# Fitting a nanobody to the helices and loops of SdhE

The site on SdhE, an FAD assembly factor from Alphaproteobacteria, posed a mixed chemical problem. Its helices placed greasy side chains next to charged ones, while a neighbouring loop exposed polar backbone. A binder had to cover the nonpolar surface without stranding polar groups away from water.

Target sequence: MTDDLEAARKRLSYRAHHRGTKEMDLILGPFADLFLPGYDATKLARFEAVLDQSDADLLSWVTGQSPLGQGADIELLGEVVAFAHKGLAK

Starting nanobody (VHH): QVQLQESGGGLVQAGGSLRLSCTTSGLVIRILAMSWFRQAPGEEREFVGAIFTSSGITDYADSVKGRFTISRDNAKNTFYLQMNSLKTEDTAVYYCAAVVLISREDGEFKIYWGQGTQVTVSS

Modelled complex:
Amino acid sequence: MTDDLEAARKRLSYRAHHRGTKEMDLILGPFADLFLPGYDATKLARFEAVLDQSDADLLSWVTGQSPLGQGADIELLGEVVAFAHKGLAK
Amino acid sequence: QVQLQESGGGLVQAGGSLRLSCTTSGLVIRILAMSWFRQAPGEEREFVGAIFTSSGITDYADSVKGRFTISRDNAKNTFYLQMNSLKTEDTAVYYCAAVVLISREDGEFKIYWGQGTQVTVSS
């Protein structure tokens, strides 16, 4: 069980760092580095669902160009949005 | 409409301490994170630290790790930045910013900024 969680954290961290767009890599990668160590199995599954969204959708949600989609994990996406905006000082 | 107000800035000697406060007012459904930023004259605004309220996770810029601590007073909707071992390079206007969930059903977020409070660290 613990080994399954660590394996899941490693797989999801890799996916977060290797999105295919630099904007999302720079958001999701560092987010995963900070948050995933504390996630239980339920939170990891919720994060996997976030990673299954397209980068175009994620970016439009993070920037506020679109409201979060139907069925979206508003609380977890909200933390991603909050994390992304800590860098807006530049 | 949410308003943020910083307080606690001032003049302090190097090696000293200050505690900044950021108080929220207005209609607030849920604060997702509270962040502190700072800007020195002629410099770009720089991230200092954040607390993510659902997880309780904090994150800090390398330049302040071990010296600054962010905390929350849930009873008053107030967030604090405790600044210890202050250096002259910490001199800046400090801003708090909040990412606020406006509508749970629509998934709408807004970011609110305070007006800033001056911190001056003298040698």

Every structure and binding effect described here was computed, and none was measured. Residues are numbered sequentially along each chain, not by an antibody scheme. Each mutant was made from, and compared with, the best design up to that point, called the parent sequence.

## 1. I57R

With I57R, the modelled complex seemed more loosely bound, and the parent sequence was kept. Ile57, in the binder's CDR2, had rested against target Leu34 and Phe35. The mutant could not be placed reliably, so its contacts were unknown, but a charged side chain was plausibly a poor match for that greasy pair.

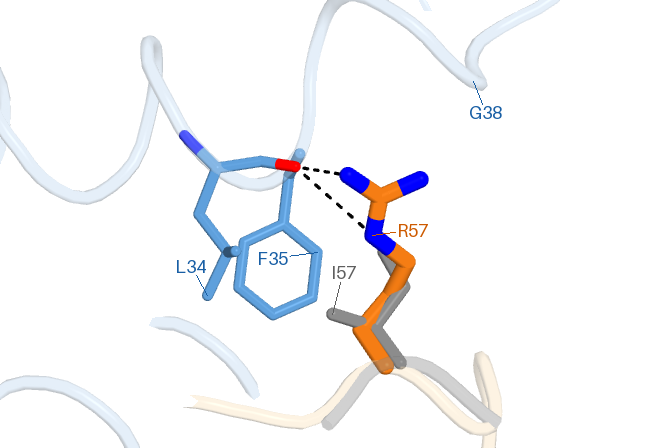
I57R near target Leu34 and Phe35, with the old side chain gray, the new one orange and target residues blue. Here and below, any dashes link polar atoms that lie close in one sampled model; only those that persist from model to model count as bonds in the text.

## 2. L32F+G107R

L32F+G107R was predicted to bind the target better, and it became the parent sequence. In CDR1, Leu32 had covered target Gly78, whereas Phe32 also reached Ile74 and Glu75. Glycine leaves an open patch on a helix, which a flat ring can cover well.

In CDR3, Gly107 had only grazed the target. Arg107 lay against target Leu68 and hydrogen-bonded to its backbone, including a bond between the two main chains. Either change could have supplied the gain.

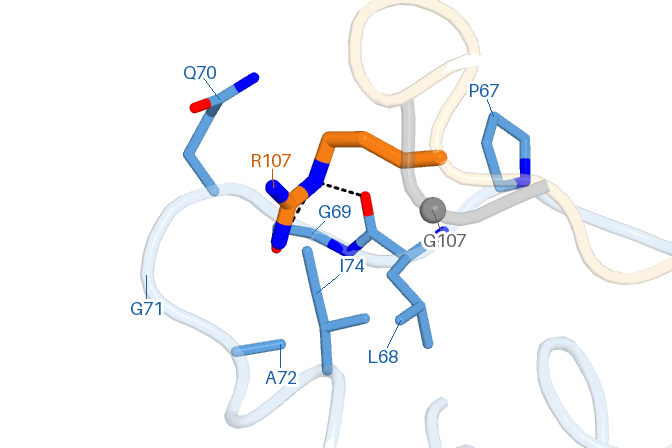
G107R beside the target stretch from Pro67 to Ile74.

## 3. F52Y+R107G

Versus the parent sequence, F52Y+R107G was predicted to be an equally good binder, and it was not adopted. Tyr52 in CDR2 touched the same target residues as Phe52: Phe35, Glu79, Ala82 and Phe83. Gly107 gave up the arginine's side-chain contacts but retained the main-chain bond to target Leu68. Unless the changes offset each other, neither the new hydroxyl nor the arginine side chain mattered much.

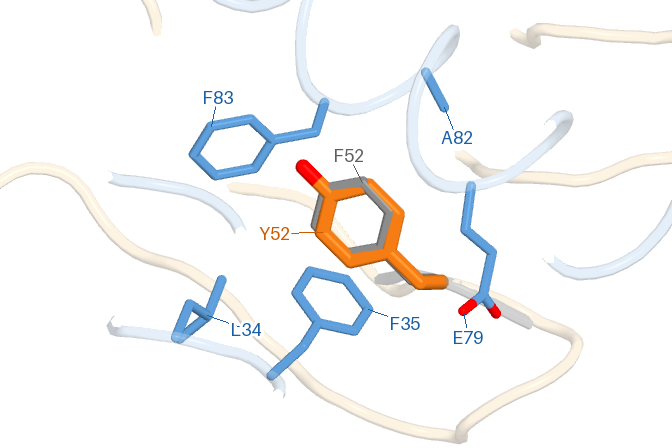
F52Y among target Phe35, Glu79, Ala82 and Phe83.

## 4. D106E+R107G

Bearing D106E+R107G, the binder was expected to hold the target with about the same strength, so the parent sequence stayed. Asp106 in CDR3 had merely brushed target Pro67, and the longer Glu106 remained peripheral. Gly107 again preserved the main-chain bond to target Leu68. This second tolerated reversion hinted that Phe32 explained much of the earlier gain, although L32F was never tested alone.

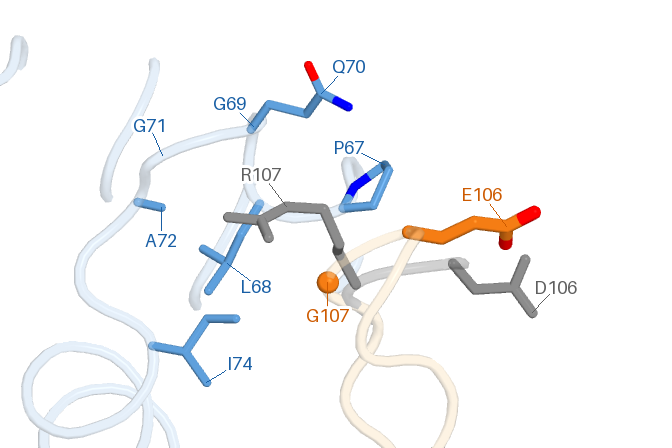
D106E and R107G along the target loop around Pro67 and Leu68.

## 5. F52W+I111T

In the computational screen, F52W+I111T left predicted binding roughly unchanged and was set aside. Trp52 kept the phenylalanine's contacts, added target Leu34 and hydrogen-bonded to the backbone of target Glu79. However, binder Ser54 and Ser55 lost their backbone hydrogen bonds with that glutamate. In CDR3, the smaller Thr111 scarcely reached target His85, which Ile111 had leaned on. Gains and losses may have cancelled.

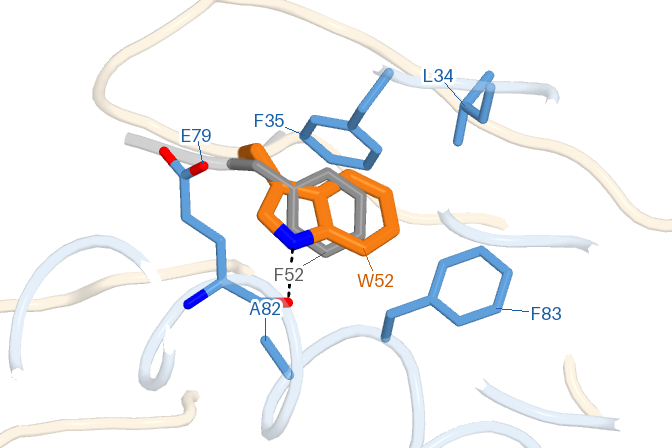
F52W near target Leu34, Phe35, Glu79, Ala82 and Phe83.

## 6. F32I

Upon F32I, the complex was predicted to form less readily, and Phe32 was retained. Its ring had spanned target Ile74, Glu75 and Gly78, whereas Ile32 touched Gly78 and Glu79. Both side chains are hydrophobic, so this single change suggested that shape mattered: a compact, branched residue could not cover the same stretch of helix.

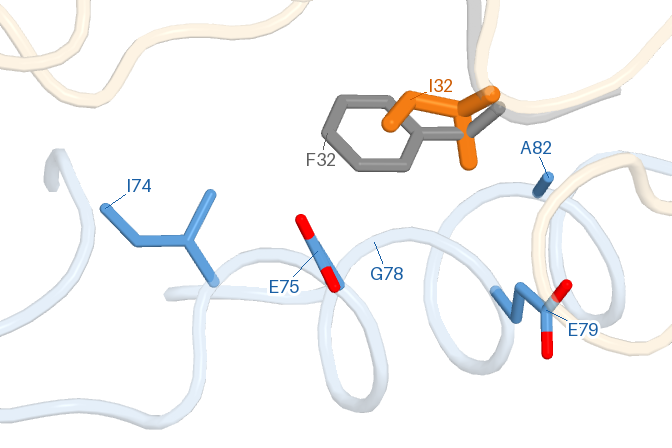
F32I over the target helix bearing Ile74, Glu75, Gly78 and Glu79.

## 7. D59Y+R104L

With D59Y+R104L, the modelled complex seemed far more loosely bound, and the mutant was dropped. Asp59 in CDR2 had touched target Leu34 and formed a salt bridge with Lys86, while Arg104 in CDR3 had paired with target Glu75. Neither replacement carried a charge. No dependable binding geometry emerged, and the loss could not be divided between the two changes.

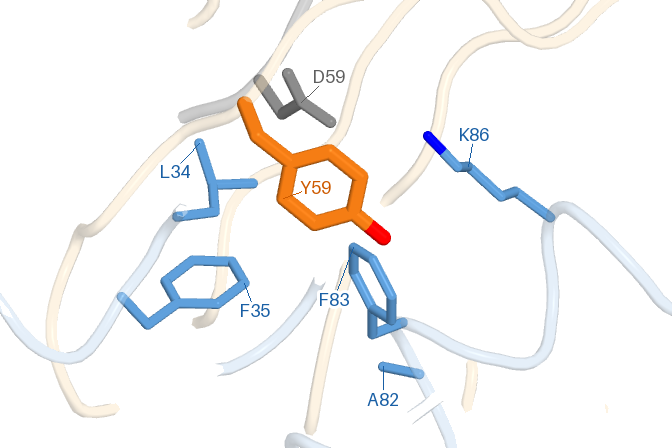
D59Y near target Leu34, Phe83 and Lys86.

## 8. S54K+R107F

S54K+R107F was predicted to bind the target worse, leaving the parent sequence in place. Lys54 in CDR2 kept the serine's backbone hydrogen bond with target Glu79 and also touched Glu75. Phe107 exchanged the hydrogen bonds to target Leu68 for packing against Trp61, Leu68, Ile74, Leu77, Gly78 and Val81.

Meanwhile, binder Phe109 lost contact with target Leu68, and binder Arg30 lost its salt bridge to target Glu75. The new residues may have competed with existing ones for the same partners.

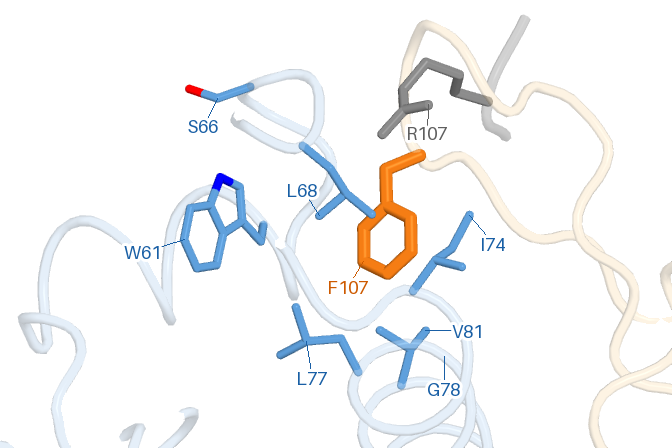
R107F near target Trp61, Leu68, Ile74 and Val81, with the old binder laid onto the new pose.

## 9. F32Y+F109Y

Versus the parent sequence, F32Y+F109Y was predicted to be the much weaker binder and was discarded. Tyr32 no longer reached target Ile74. Phe109 in CDR3 had occupied a nonpolar patch formed by target Leu68, Leu77, Gly78 and Val81. Tyr109 lost Leu77 and hydrogen-bonded to the backbone of target Ile74 and Gly78, and the binder shifted position. Accommodating either hydroxyl may have cost more than the new bonds returned.

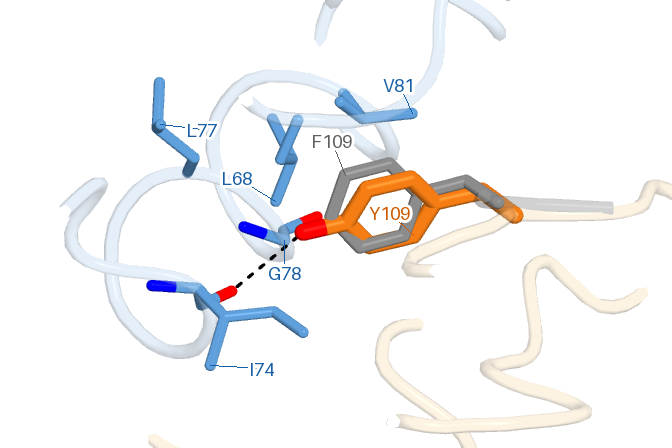
F109Y among target Leu68, Ile74, Leu77, Gly78 and Val81.

## 10. S55T

Bearing S55T, the binder had essentially the same predicted strength, and Ser55 stayed. In CDR2, the serine had touched target Phe35 and hydrogen-bonded with Glu79. Thr55 kept only the Phe35 contact, while binder Ser54 swapped its backbone bond with that glutamate for a side-chain one. This polar network seemed able to rearrange at little cost.

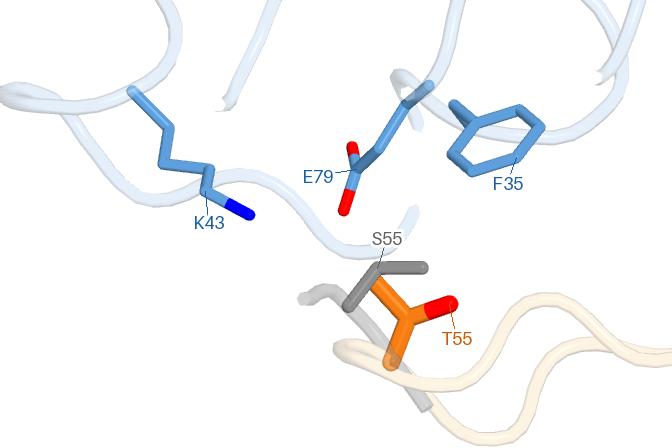
S55T near target Phe35, Lys43 and Glu79.

## 11. D106N+F109E

In the computational screen, D106N+F109E was predicted to weaken binding greatly, and it went no further. Asn106, like the aspartate, only skimmed target Pro67. Glu109 held on to target Leu68 but lost the ring's contacts with Leu77, Gly78 and Val81. Position 109 was the likelier cause, since a carboxylate is costly to bury against nonpolar surface, though the changes were not separated.

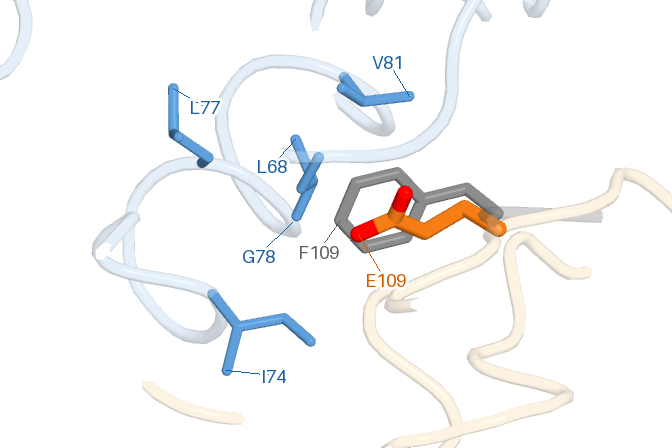
F109E beside target Leu68, Leu77, Gly78 and Val81.

## 12. F109W

Upon F109W, the complex was predicted to form more readily, and this mutant became the parent sequence. Trp109 retained target Leu68 and Val81 but left Leu77 and Gly78, reaching instead to Val62, Thr63, Gly64 and His85. It also hydrogen-bonded to the backbone of target Trp61. An indole offers a broad nonpolar face together with an NH donor, which probably suited this helix end.

Nearby, binder Phe32 traded target Glu75 for Leu68, and binder Arg107 gained contact with target Gly69 and a hydrogen bond to the Ala72 backbone.

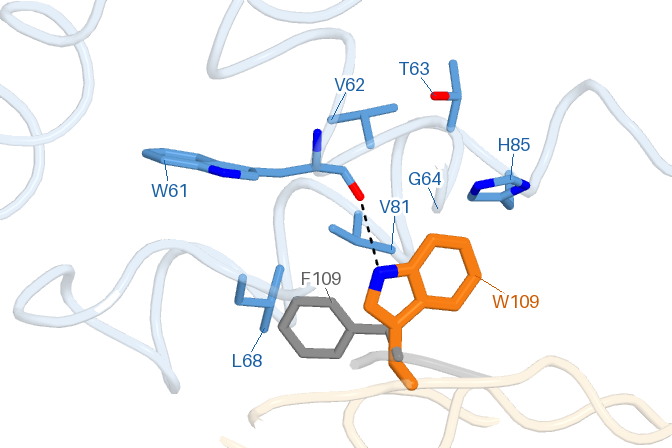
F109W near target Trp61, Val62, Thr63, Gly64, Leu68, Val81 and His85.

## 13. D59Y

With D59Y alone, the modelled complex seemed far more loosely bound, so Asp59 was kept. Again the mutant had no trustworthy placement on the target. This change was therefore enough for a large predicted loss without R104L. Removing the salt bridge to target Lys86 was a likely reason, although a bulky ring beside target Leu34 could also have contributed.

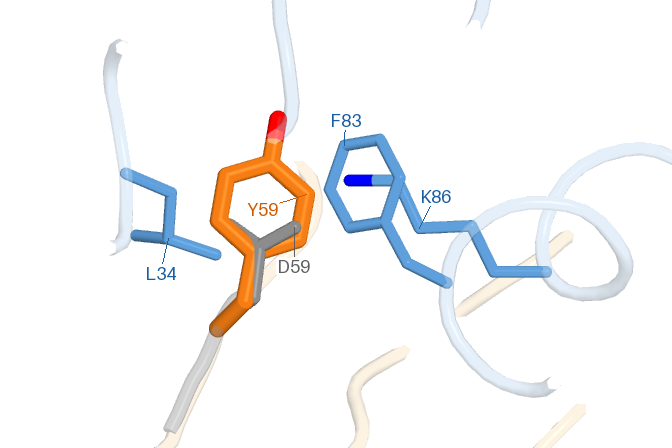
D59Y near target Leu34, Phe83 and Lys86, with the mutant laid onto the earlier design's pose.

## 14. S54L+I111V

S54L+I111V was predicted to bind the target about as well as the parent sequence, which was retained. Leu54 lost the serine's hydrogen bond to target Glu75 but lay against Glu75, Leu76 and Glu79, and the backbone bond with Glu79 survived. The shorter Val111 had no lasting contact with target His85. Either both positions were tolerant, or added packing at one offset the loss at the other.

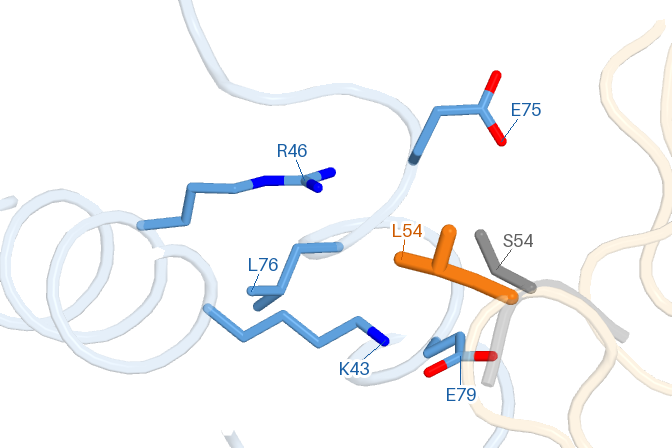
S54L near target Glu75, Leu76 and Glu79.

## 15. A33G+I57R

Versus the parent sequence, A33G+I57R was predicted to be the weaker binder and was not kept. Position 33 in CDR1 made only glancing contact with target Ala82, before and after. Arg57 touched target Phe35 and hydrogen-bonded to the Leu34 backbone, but lost the isoleucine's packing against Leu34. This agreed with the result for I57R alone, though glycine's flexibility may have added a cost.

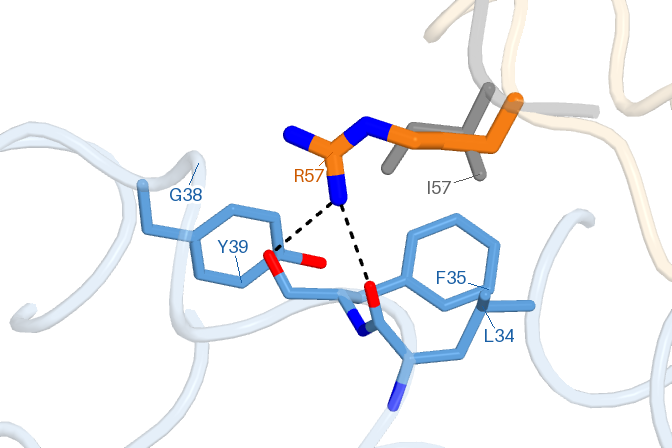
I57R beside target Leu34, Phe35, Gly38 and Tyr39.

## 16. V99T+L101V

Bearing V99T+L101V, the binder was expected to hold the target less strongly, and the parent sequence stood. Both CDR3 positions kept their target partners, Ala82 for Thr99 and Ile74 for Val101, so their own contacts did not explain the decline. Elsewhere, binder Phe32 lost target Leu68, and binder Arg107 lost target Gly69 and Ala72. A more polar or shorter side chain may have supported the binder's loops less well.

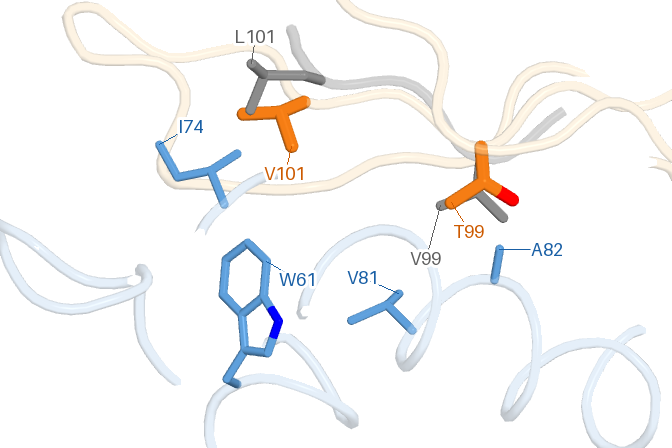
V99T and L101V near target Trp61, Ile74, Val81 and Ala82.

## What the predictions favored on SdhE

The best design carried L32F+G107R+F109W. It was predicted to bind far better than the starting nanobody, with moderate confidence in the modelled interface.

Final sequence: QVQLQESGGGLVQAGGSLRLSCTTSGLVIRIFAMSWFRQAPGEEREFVGAIFTSSGITDYADSVKGRFTISRDNAKNTFYLQMNSLKTEDTAVYYCAAVVLISREDREWKIYWGQGTQVTVSS

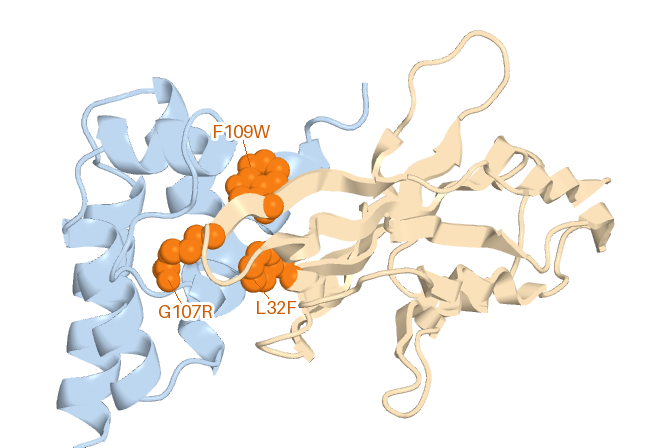
The whole final complex, with the target pale blue, the binder pale orange and side chains that differ from the start as orange spheres.

The predictions favored aromatic side chains around target Leu68, Gly78 and Val81. Single changes supported tryptophan over phenylalanine at binder position 109, and phenylalanine over isoleucine at 32. In CDR2, they favored aspartate at 59 opposite target Lys86 and nonpolar isoleucine at 57 against target Leu34 and Phe35.

Binder position 107 bonded to the target Leu68 backbone as either arginine or glycine. Position 52 accepted all three aromatic residues tried, and 54, 55, 106 and 111 allowed some variation, although most of that evidence came from paired changes.

The predictions argued most clearly against tyrosine at binder position 59, arginine at 57 and isoleucine at 32. Paired changes also cautioned against glutamate at 109, tyrosines at 32 and 109, lysine at 54 with phenylalanine at 107, and replacing Val99 and Leu101 with threonine and valine. Overall, the models favored well-fitted nonpolar packing with the salt bridge to target Lys86 intact, and a new hydrogen bond did not by itself signal a gain.